# Reshaping a minibinder for Legionella BioD

The target is the ATP-dependent dethiobiotin synthetase BioD from Legionella.

Target sequence: MKRFFITGTDTDCGKTYATCSLLDTLNQRQNKAIGLKPVATGCVEQNGQLYSEDALLIQENNRNQTLNINKWSFKPPVSPHIAAKEAGTLITTGDIIRFCNSEPFQNNDIMLIEGAGGLLVPFNEEETWVDFLRQTAIPVIVVVGMRLGCINHALMTAEVLRANQIECAGWIANCLDNNMLYLKENLSIITTKMNMPRLATIPYKGKVTGLSEQSMLQAC

Starting binder sequence: SDYFKQLSSRADFEKMIAKLRRRRDRVNKKIAAAEAKGEPPLQLLLQLVIVNRLIDKAKKEMRKKFPS

Here is the predicted structure of the unmutated complex.
Amino acid sequence: MKRFFITGTDTDCGKTYATCSLLDTLNQRQNKAIGLKPVATGCVEQNGQLYSEDALLIQENNRNQTLNINKWSFKPPVSPHIAAKEAGTLITTGDIIRFCNSEPFQNNDIMLIEGAGGLLVPFNEEETWVDFLRQTAIPVIVVVGMRLGCINHALMTAEVLRANQIECAGWIANCLDNNMLYLKENLSIITTKMNMPRLATIPYKGKVTGLSEQSMLQAC
Amino acid sequence: SDYFKQLSSRADFEKMIAKLRRRRDRVNKKIAAAEAKGEPPLQLLLQLVIVNRLIDKAKKEMRKKFPS
Repeated sequence: MKRFFITGTDTDCGKTYATCSLLDTLNQRQNKAIGLKPVATGCVEQNGQLYSEDALLIQENNRNQTLNINKWSFKPPVSPHIAAKEAGTLITTGDIIRFCNSEPFQNNDIMLIEGAGGLLVPFNEEETWVDFLRQTAIPVIVVVGMRLGCINHALMTAEVLRANQIECAGWIANCLDNNMLYLKENLSIITTKMNMPRLATIPYKGKVTGLSEQSMLQAC
Repeated sequence: SDYFKQLSSRADFEKMIAKLRRRRDRVNKKIAAAEAKGEPPLQLLLQLVIVNRLIDKAKKEMRKKFPS
């Protein structure tokens, strides 16, 4: 089974939309793909139970919709480490690894693991998603929201990945705005400087295009 | 989450709403089965709240983008 970690460069970069679009495309092309959202904040509460809207959206694109793809859910829309501390819960890299390795998930060809927040967001006082990625060697897919400031955020994310020797499968251009000036030029400079392939493009008001699952699967 | 803001056509919205309605129907059947056994369906009621919220968000965004 091939595994990929989905991270975003910015708030509202469309990480969940990109994850769902990848799952839909891969499963329509006769792959067995599963999406996970291990940790979620800003969850909805009813009668002492918590549920992630992102996890439900991801689940609608999974083949088996009965599996629990979200283990840690927190109500406050804050960083996971704050939310977990307030709930009296400790989440470790080992805990997240054990969840992702749960036997029901292993009957798949591809696993997409969606992060909570950005790459450096802590889930306890000592660990971030970087620690998870270093321990698992899971390659990263970077979702870049194509808007003003996207070059800086994309290159900062890429530098963190490079500095920590984390494998990058590539990046996805998520075109959030039809009116972005010089979109083609922005795509070109990010492609050149990211030092990783552009795996796909999500056009403004469009479906994911240009996805090569062969190139994606060879990144492991 | 701005997920529905990225859907591109009325057909895409209608497909997603149909998926969510099928989930709602499955949840309602499970609620009915739990109530027939005298079991409190608390987790199922939460799923019903969430799926209804998502249907409403999708419909609202669809009307905004495709008002006819």

Every structure and binding effect described here is computed, not measured.

## The opening loop and the helical faces

Problem: How does a binder with Gln6Asn and Leu46Tyr look for binding?

Solution: Poor; predicted binding deteriorates. Originally, the binder's loop residue Gln6 rests against target Tyr17 and Leu176 and hydrogen-bonds to Asn174, while its Leu46, in helix 2, meets target Gln46, Gln49, Leu50 and Tyr51. The variant cannot be placed reliably, so contacts cannot explain the decline.

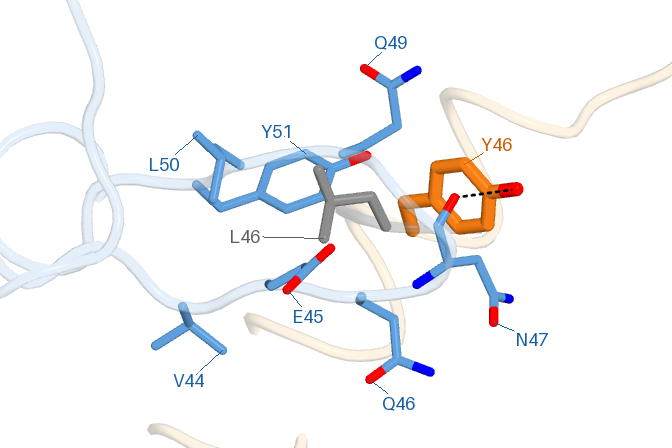
Leu46Tyr, with the old side chain gray and the new orange, beside target Val44, Gln46 and Tyr51 in blue. Here and below, any dashes link polar atoms that lie close in one sampled model; a bond that most other predictions lack is treated as absent in the text.

Problem: Would you keep or drop a variant with Gln6Asn and Leu20Gln?

Solution: Either way; predicted binding hardly shifts. Asparagine shortens the loop side chain, and glutamine puts a polar group where helix 1 grazed target Leu56. This pose is also uncertain, and the starting design remains the current lead.

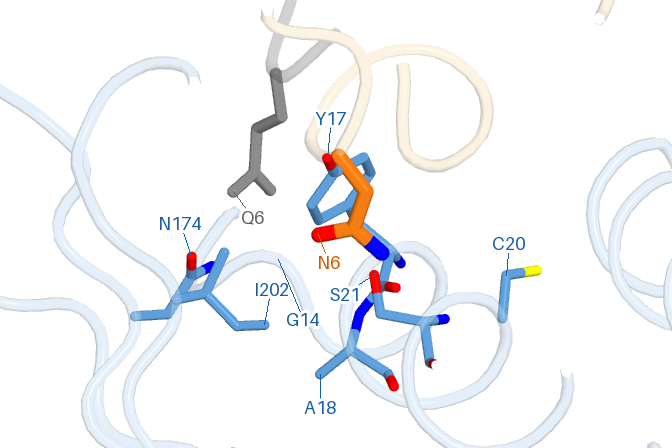
Gln6Asn, overlaid on the earlier pose, near target Tyr17 and Asn174.

Problem: Does combining Leu7Phe, Gln43Lys and Leu46Gly improve binding, or is it a liability?

Solution: It greatly improves predicted binding, and this becomes the current lead. Binder Phe7 keeps leucine's contact with target Tyr17. In helix 2, position 43 trades contact with target Gln49 for a hydrogen bond from its backbone to target Tyr51, while Gly46 only brushes target Gln46 and Tyr51. Removing bulk may let the helix settle, though the substitutions share the credit.

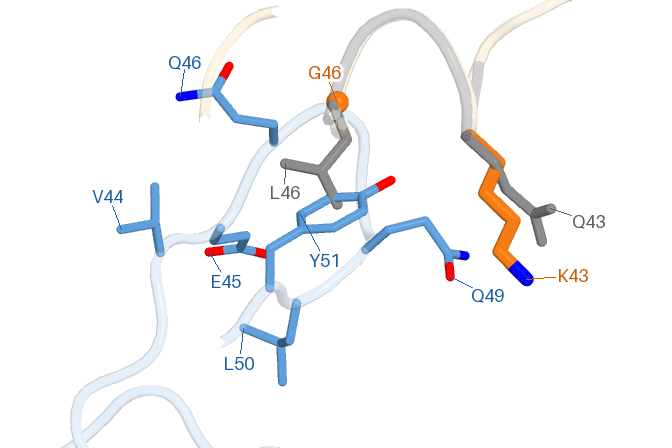
Leu46Gly and Gln43Lys beside target Gln46, Gln49 and Tyr51.

## Around target Lys205

Problem: Does Ser8Gly favour or disfavour binding?

Solution: It favours binding in the prediction and is carried forward. The loop's serine lay against target Lys205 and hydrogen-bonded to its backbone; glycine makes a backbone-to-backbone bond instead. Its flexibility plausibly helps the main chains meet, even though binder Lys15 now approaches the like-charged target Lys207.

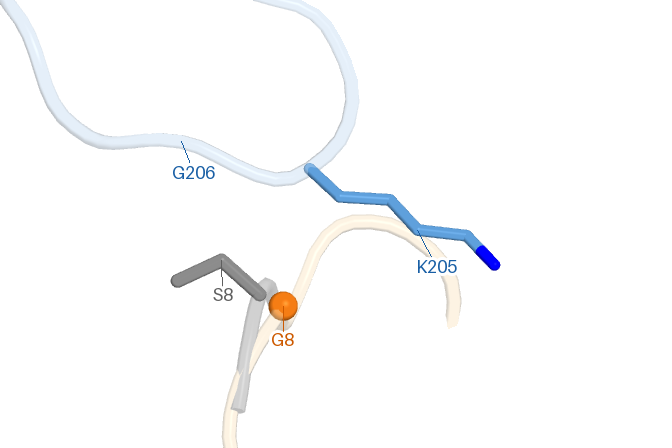
Ser8Gly beside target Lys205 and Gly206.

Problem: True or false: a variant with Val49Ala and Lys65Arg would outperform the current lead.

Solution: True, it is predicted to bind better, and both helix 2 substitutions stay. The smaller Ala49 still touches target Gln46. Arg65 now lies against target Lys205 despite their shared positive charge, and the backbone of binder Lys5 gains a hydrogen bond to that same residue. These additions may outweigh the repulsion.

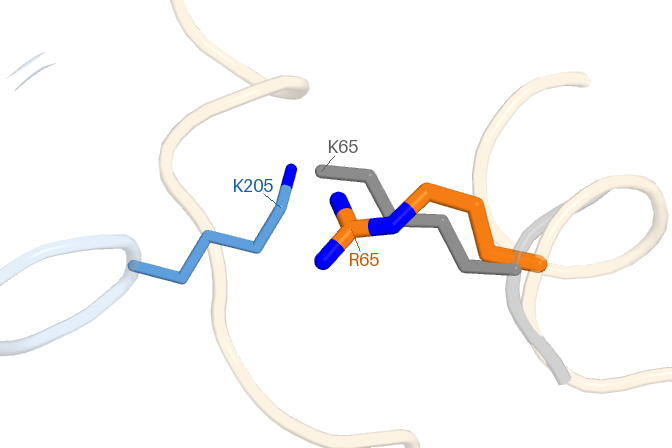
Lys65Arg beside target Lys205.

## The target's helices and neighbouring loop

Problem: Could you check whether Tyr3Phe, Leu20Thr and Arg65Leu give the target a stronger partner?

Solution: No, a weaker one is predicted. In the binder's loop, Phe3 retains tyrosine's contacts with target Thr16, Tyr17, Cys20 and Leu57. However, Thr20 scarcely reaches target Glu60, which leucine leaned on, and Leu65 lets go of target Lys205. Binder Arg53 also loses its salt bridge to target Glu53. Any of these losses could contribute.

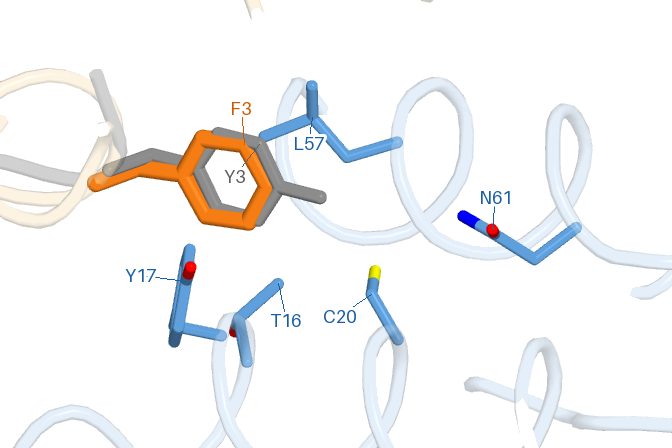
Tyr3Phe among target Thr16, Tyr17, Cys20 and Leu57.

Problem: How do Arg23Phe and Val27Ile look for binding?

Solution: Very promising: computed binding improves greatly, and both helix 1 substitutions join the current lead. Arg23 had a salt bridge to target Glu60 and a hydrogen bond to target Gln65. Phe23 instead spreads across target Leu56, Gln59, Glu60 and Gln65, whose carbon-rich portions may suit a flat ring. Ile27 merely grazes target Thr66. Meanwhile, binder Lys19 gains salt bridges to target Asp24 and Glu60 and a hydrogen bond to Asn61, perhaps taking over arginine's polar role.

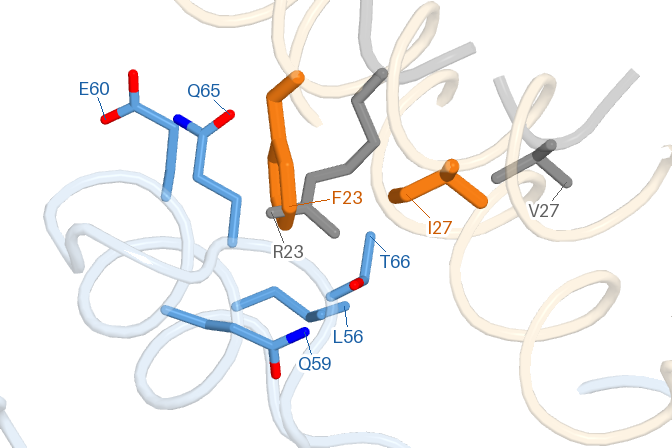
Arg23Phe and Val27Ile against target Leu56, Gln59, Glu60, Gln65 and Thr66.

Problem: Would you keep the Arg26Glu variant or drop it?

Solution: Either way; modelled binding is about level, so Arg26 stays. This helix 1 arginine touches and hydrogen-bonds to target Gln65, whereas glutamate only skims Gln65 and Thr66. The bond therefore seems dispensable.

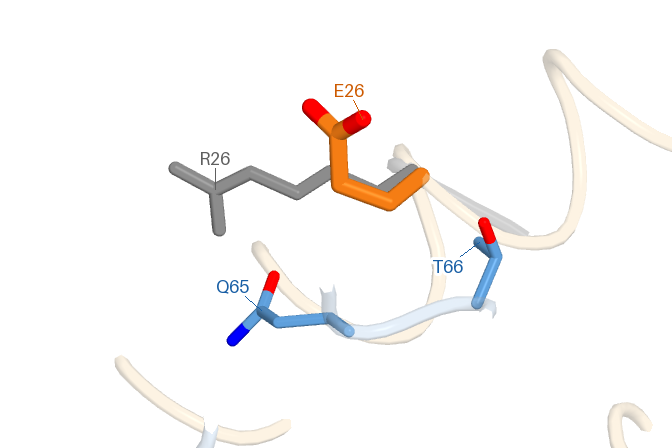
Arg26Glu beside target Gln65 and Thr66.

## The patches around target Tyr17, Tyr51 and Leu56

Problem: Does pairing Tyr3Gln with Arg53Gln improve binding, or is it a liability?

Solution: It's a predicted liability. Binder Gln3 loses tyrosine's contact with target Cys20, and position 53, in helix 2, loosens its hold on target Val44. The loop's backbone hydrogen bonds to target Lys205 also disappear, suggesting that the whole loop sits less securely.

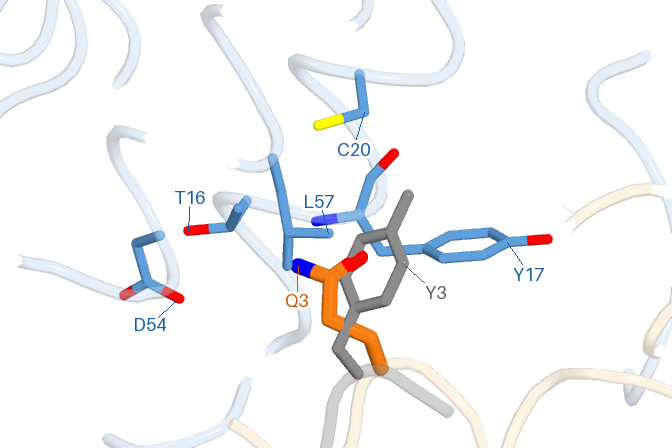
Tyr3Gln among target Thr16, Tyr17, Cys20 and Leu57.

Problem: Is binding favoured or disfavoured by Gly46Ser?

Solution: It is strongly disfavoured in the prediction. Where glycine made only glancing contact, serine presses against target Gln46 and Tyr51 and hydrogen-bonds to the Gln46 backbone. Binder Ile50 exchanges contact with target Glu53 for target Gln46. Even a small side chain may push helix 2 out of place, at a cost the new bond cannot repay.

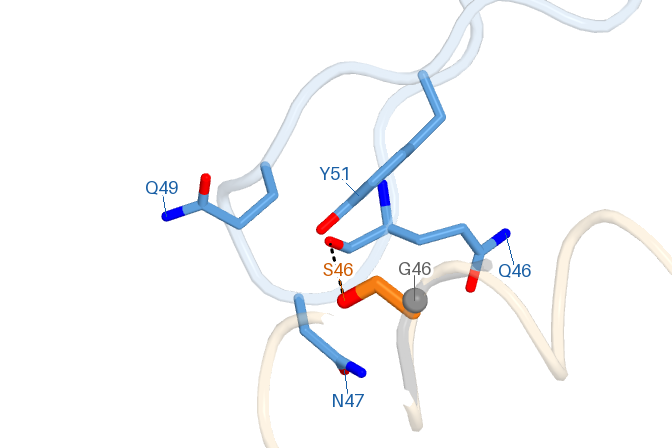
Gly46Ser beside target Gln46 and Tyr51.

Problem: True or false: a variant with Tyr3Ile and Phe23Trp would outperform the current lead.

Solution: False, it is expected to underperform badly. Binder Ile3 keeps tyrosine's neighbours, but Trp23 loses target Gln65. The loop also gives up its contact with target Leu176 and the bond from its Lys5 to target Lys205. Both replacements are hydrophobic, so shape may be the trouble.

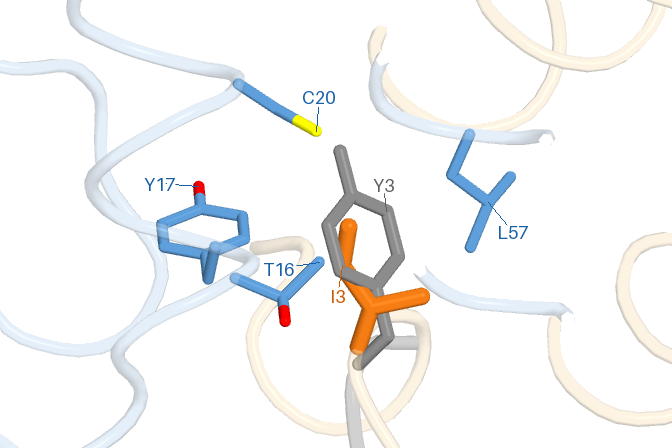
Tyr3Ile among target Thr16, Tyr17, Cys20 and Leu57.

Problem: Could you check whether Phe23Ile, Lys30Arg and Ile50Tyr make a stronger partner than the current lead?

Solution: No, a far weaker one, as modelled. In helix 1, Ile23 retains only target Glu60, and Arg30 loses lysine's contact with target Thr66. In helix 2, Tyr50 keeps isoleucine's target neighbours Val44, Tyr51, Glu53 and Leu56, adding Gln46, Ser52 and a hydrogen bond to the Glu53 backbone. The larger ring may crowd this patch, or the helix 1 losses may dominate.

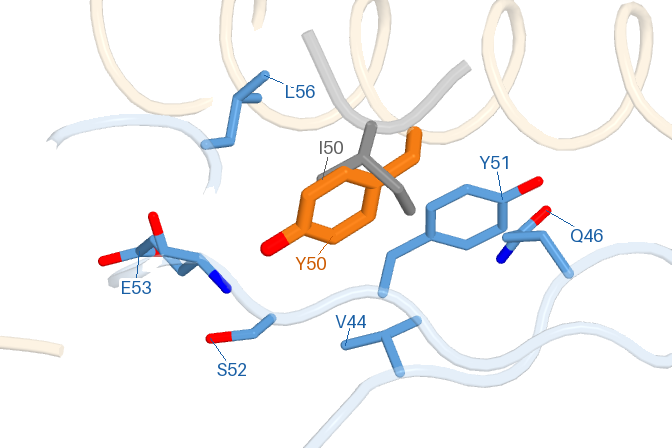
Ile50Tyr against target Val44, Tyr51, Glu53 and Leu56.

## Both helices and the opening loop

Problem: How do the binder substitutions Asp12Leu and Arg53Leu look for binding?

Solution: Unremarkable, with predicted binding about unchanged, and neither is adopted. Leu12, in helix 1, settles against target Lys205, which aspartate only brushed, while Leu53 leaves target Val44. Binder Gly8 moves its backbone bond from target Lys205 to Tyr204. Gains and losses may cancel.

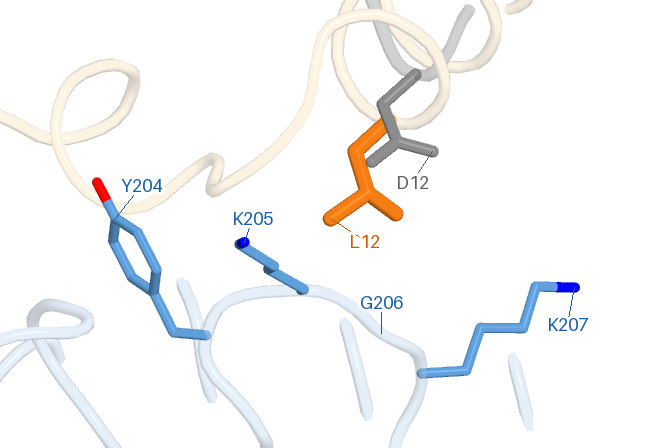
Asp12Leu beside target Tyr204, Lys205 and Lys207.

Problem: Would you keep or drop a variant with Phe23Tyr and Lys57Tyr?

Solution: Drop it; predicted binding suffers severely. Binder position 23 gains a hydroxyl and loses target Gln59. In helix 2, Tyr57 forfeits lysine's salt bridge to target Glu53, and binder Ile50 loses contact with that glutamate too. The missing charge pair is a plausible cause, but the altered ring could also matter.

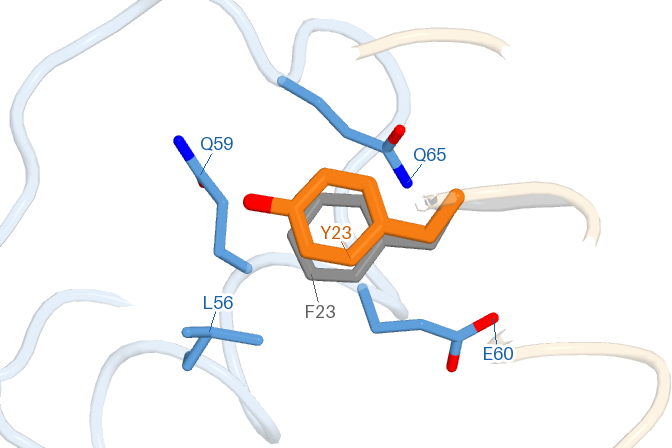
Phe23Tyr against target Leu56, Gln59, Glu60 and Gln65.

Problem: Do Ser1Met, Tyr3Asn and Lys30Arg improve binding, or are they a liability?

Solution: Together they are a predicted liability. Binder Met1, like serine, hardly engages the target, and Arg30 adds a hydrogen bond to the backbone of target Thr66. Binder Asn3 bonds to target Asp54 and the Tyr17 backbone but loses Cys20. New polar bonds may not make up for the ring's lost surface.

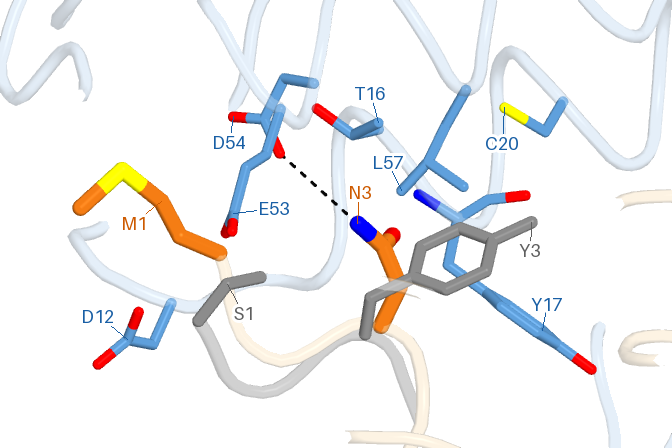
Tyr3Asn and Ser1Met near target Tyr17, Cys20 and Asp54.

Problem: Does Phe23Trp alone favour or disfavour binding?

Solution: It sharply disfavours computed binding. Tryptophan meets target Leu56, Gln59, Glu60 and Gln65 just as phenylalanine does, so the local contacts do not explain the drop. Binder Ile50 does lose target Glu53, hinting that the larger ring shifts the binder.

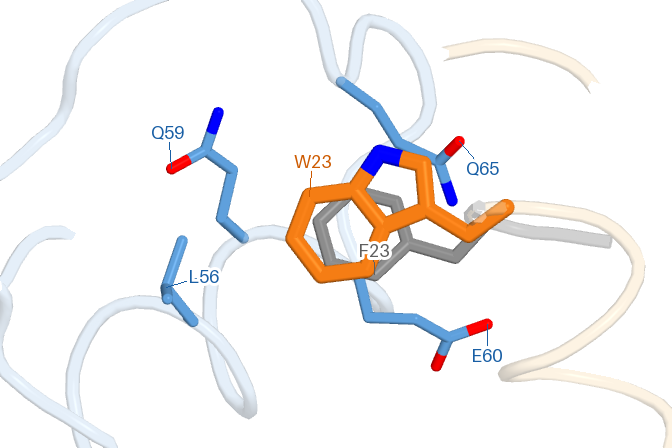
Phe23Trp against target Leu56, Gln59, Glu60 and Gln65.

## The whole interface

The best design carries Leu7Phe, Ser8Gly, Arg23Phe, Val27Ile, Gln43Lys, Leu46Gly, Val49Ala and Lys65Arg. It has a confidently modelled interface and is predicted to bind far better than the start.

Final binder sequence: SDYFKQFGSRADFEKMIAKLRRFRDRINKKIAAAEAKGEPPLKLLGQLAIVNRLIDKAKKEMRKRFPS

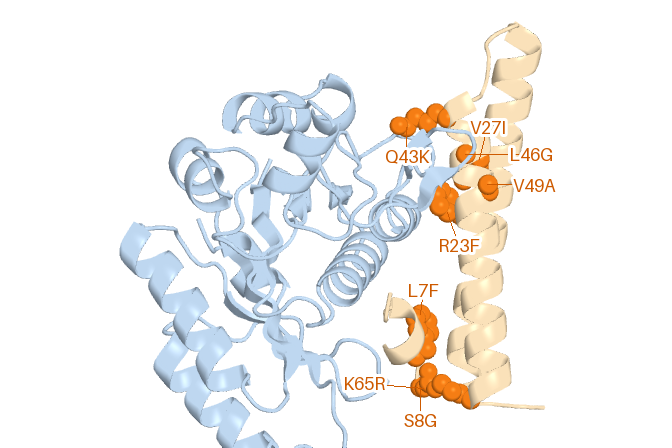
The final complex, with the target pale blue, the binder pale orange and side chains that differ from the start as orange spheres.

In the binder's opening loop, the predictions favour glycine at position 8, bonded to the backbone of target Lys205, and aromatic rings at 3 and 7 against target Tyr17. Every variant replacing Tyr3 fares worse, though none changes it alone.

In helix 1, they favour Phe23 across the target's Leu56 and Glu60 patch, with binder Lys19 pairing with nearby acids. Tryptophan at 23 is one to avoid, while isoleucine and tyrosine fare badly alongside other substitutions. Position 26 tolerates a charge reversal.

In helix 2, they favour glycine at 46, where even serine is costly. Hydrophobic Ile50 and positively charged Lys57, both meeting target Glu53, look worth preserving, although neither is tested alone. Above all, the predictions argue against adding bulk at binder positions 23 and 46, even when it brings a new hydrogen bond.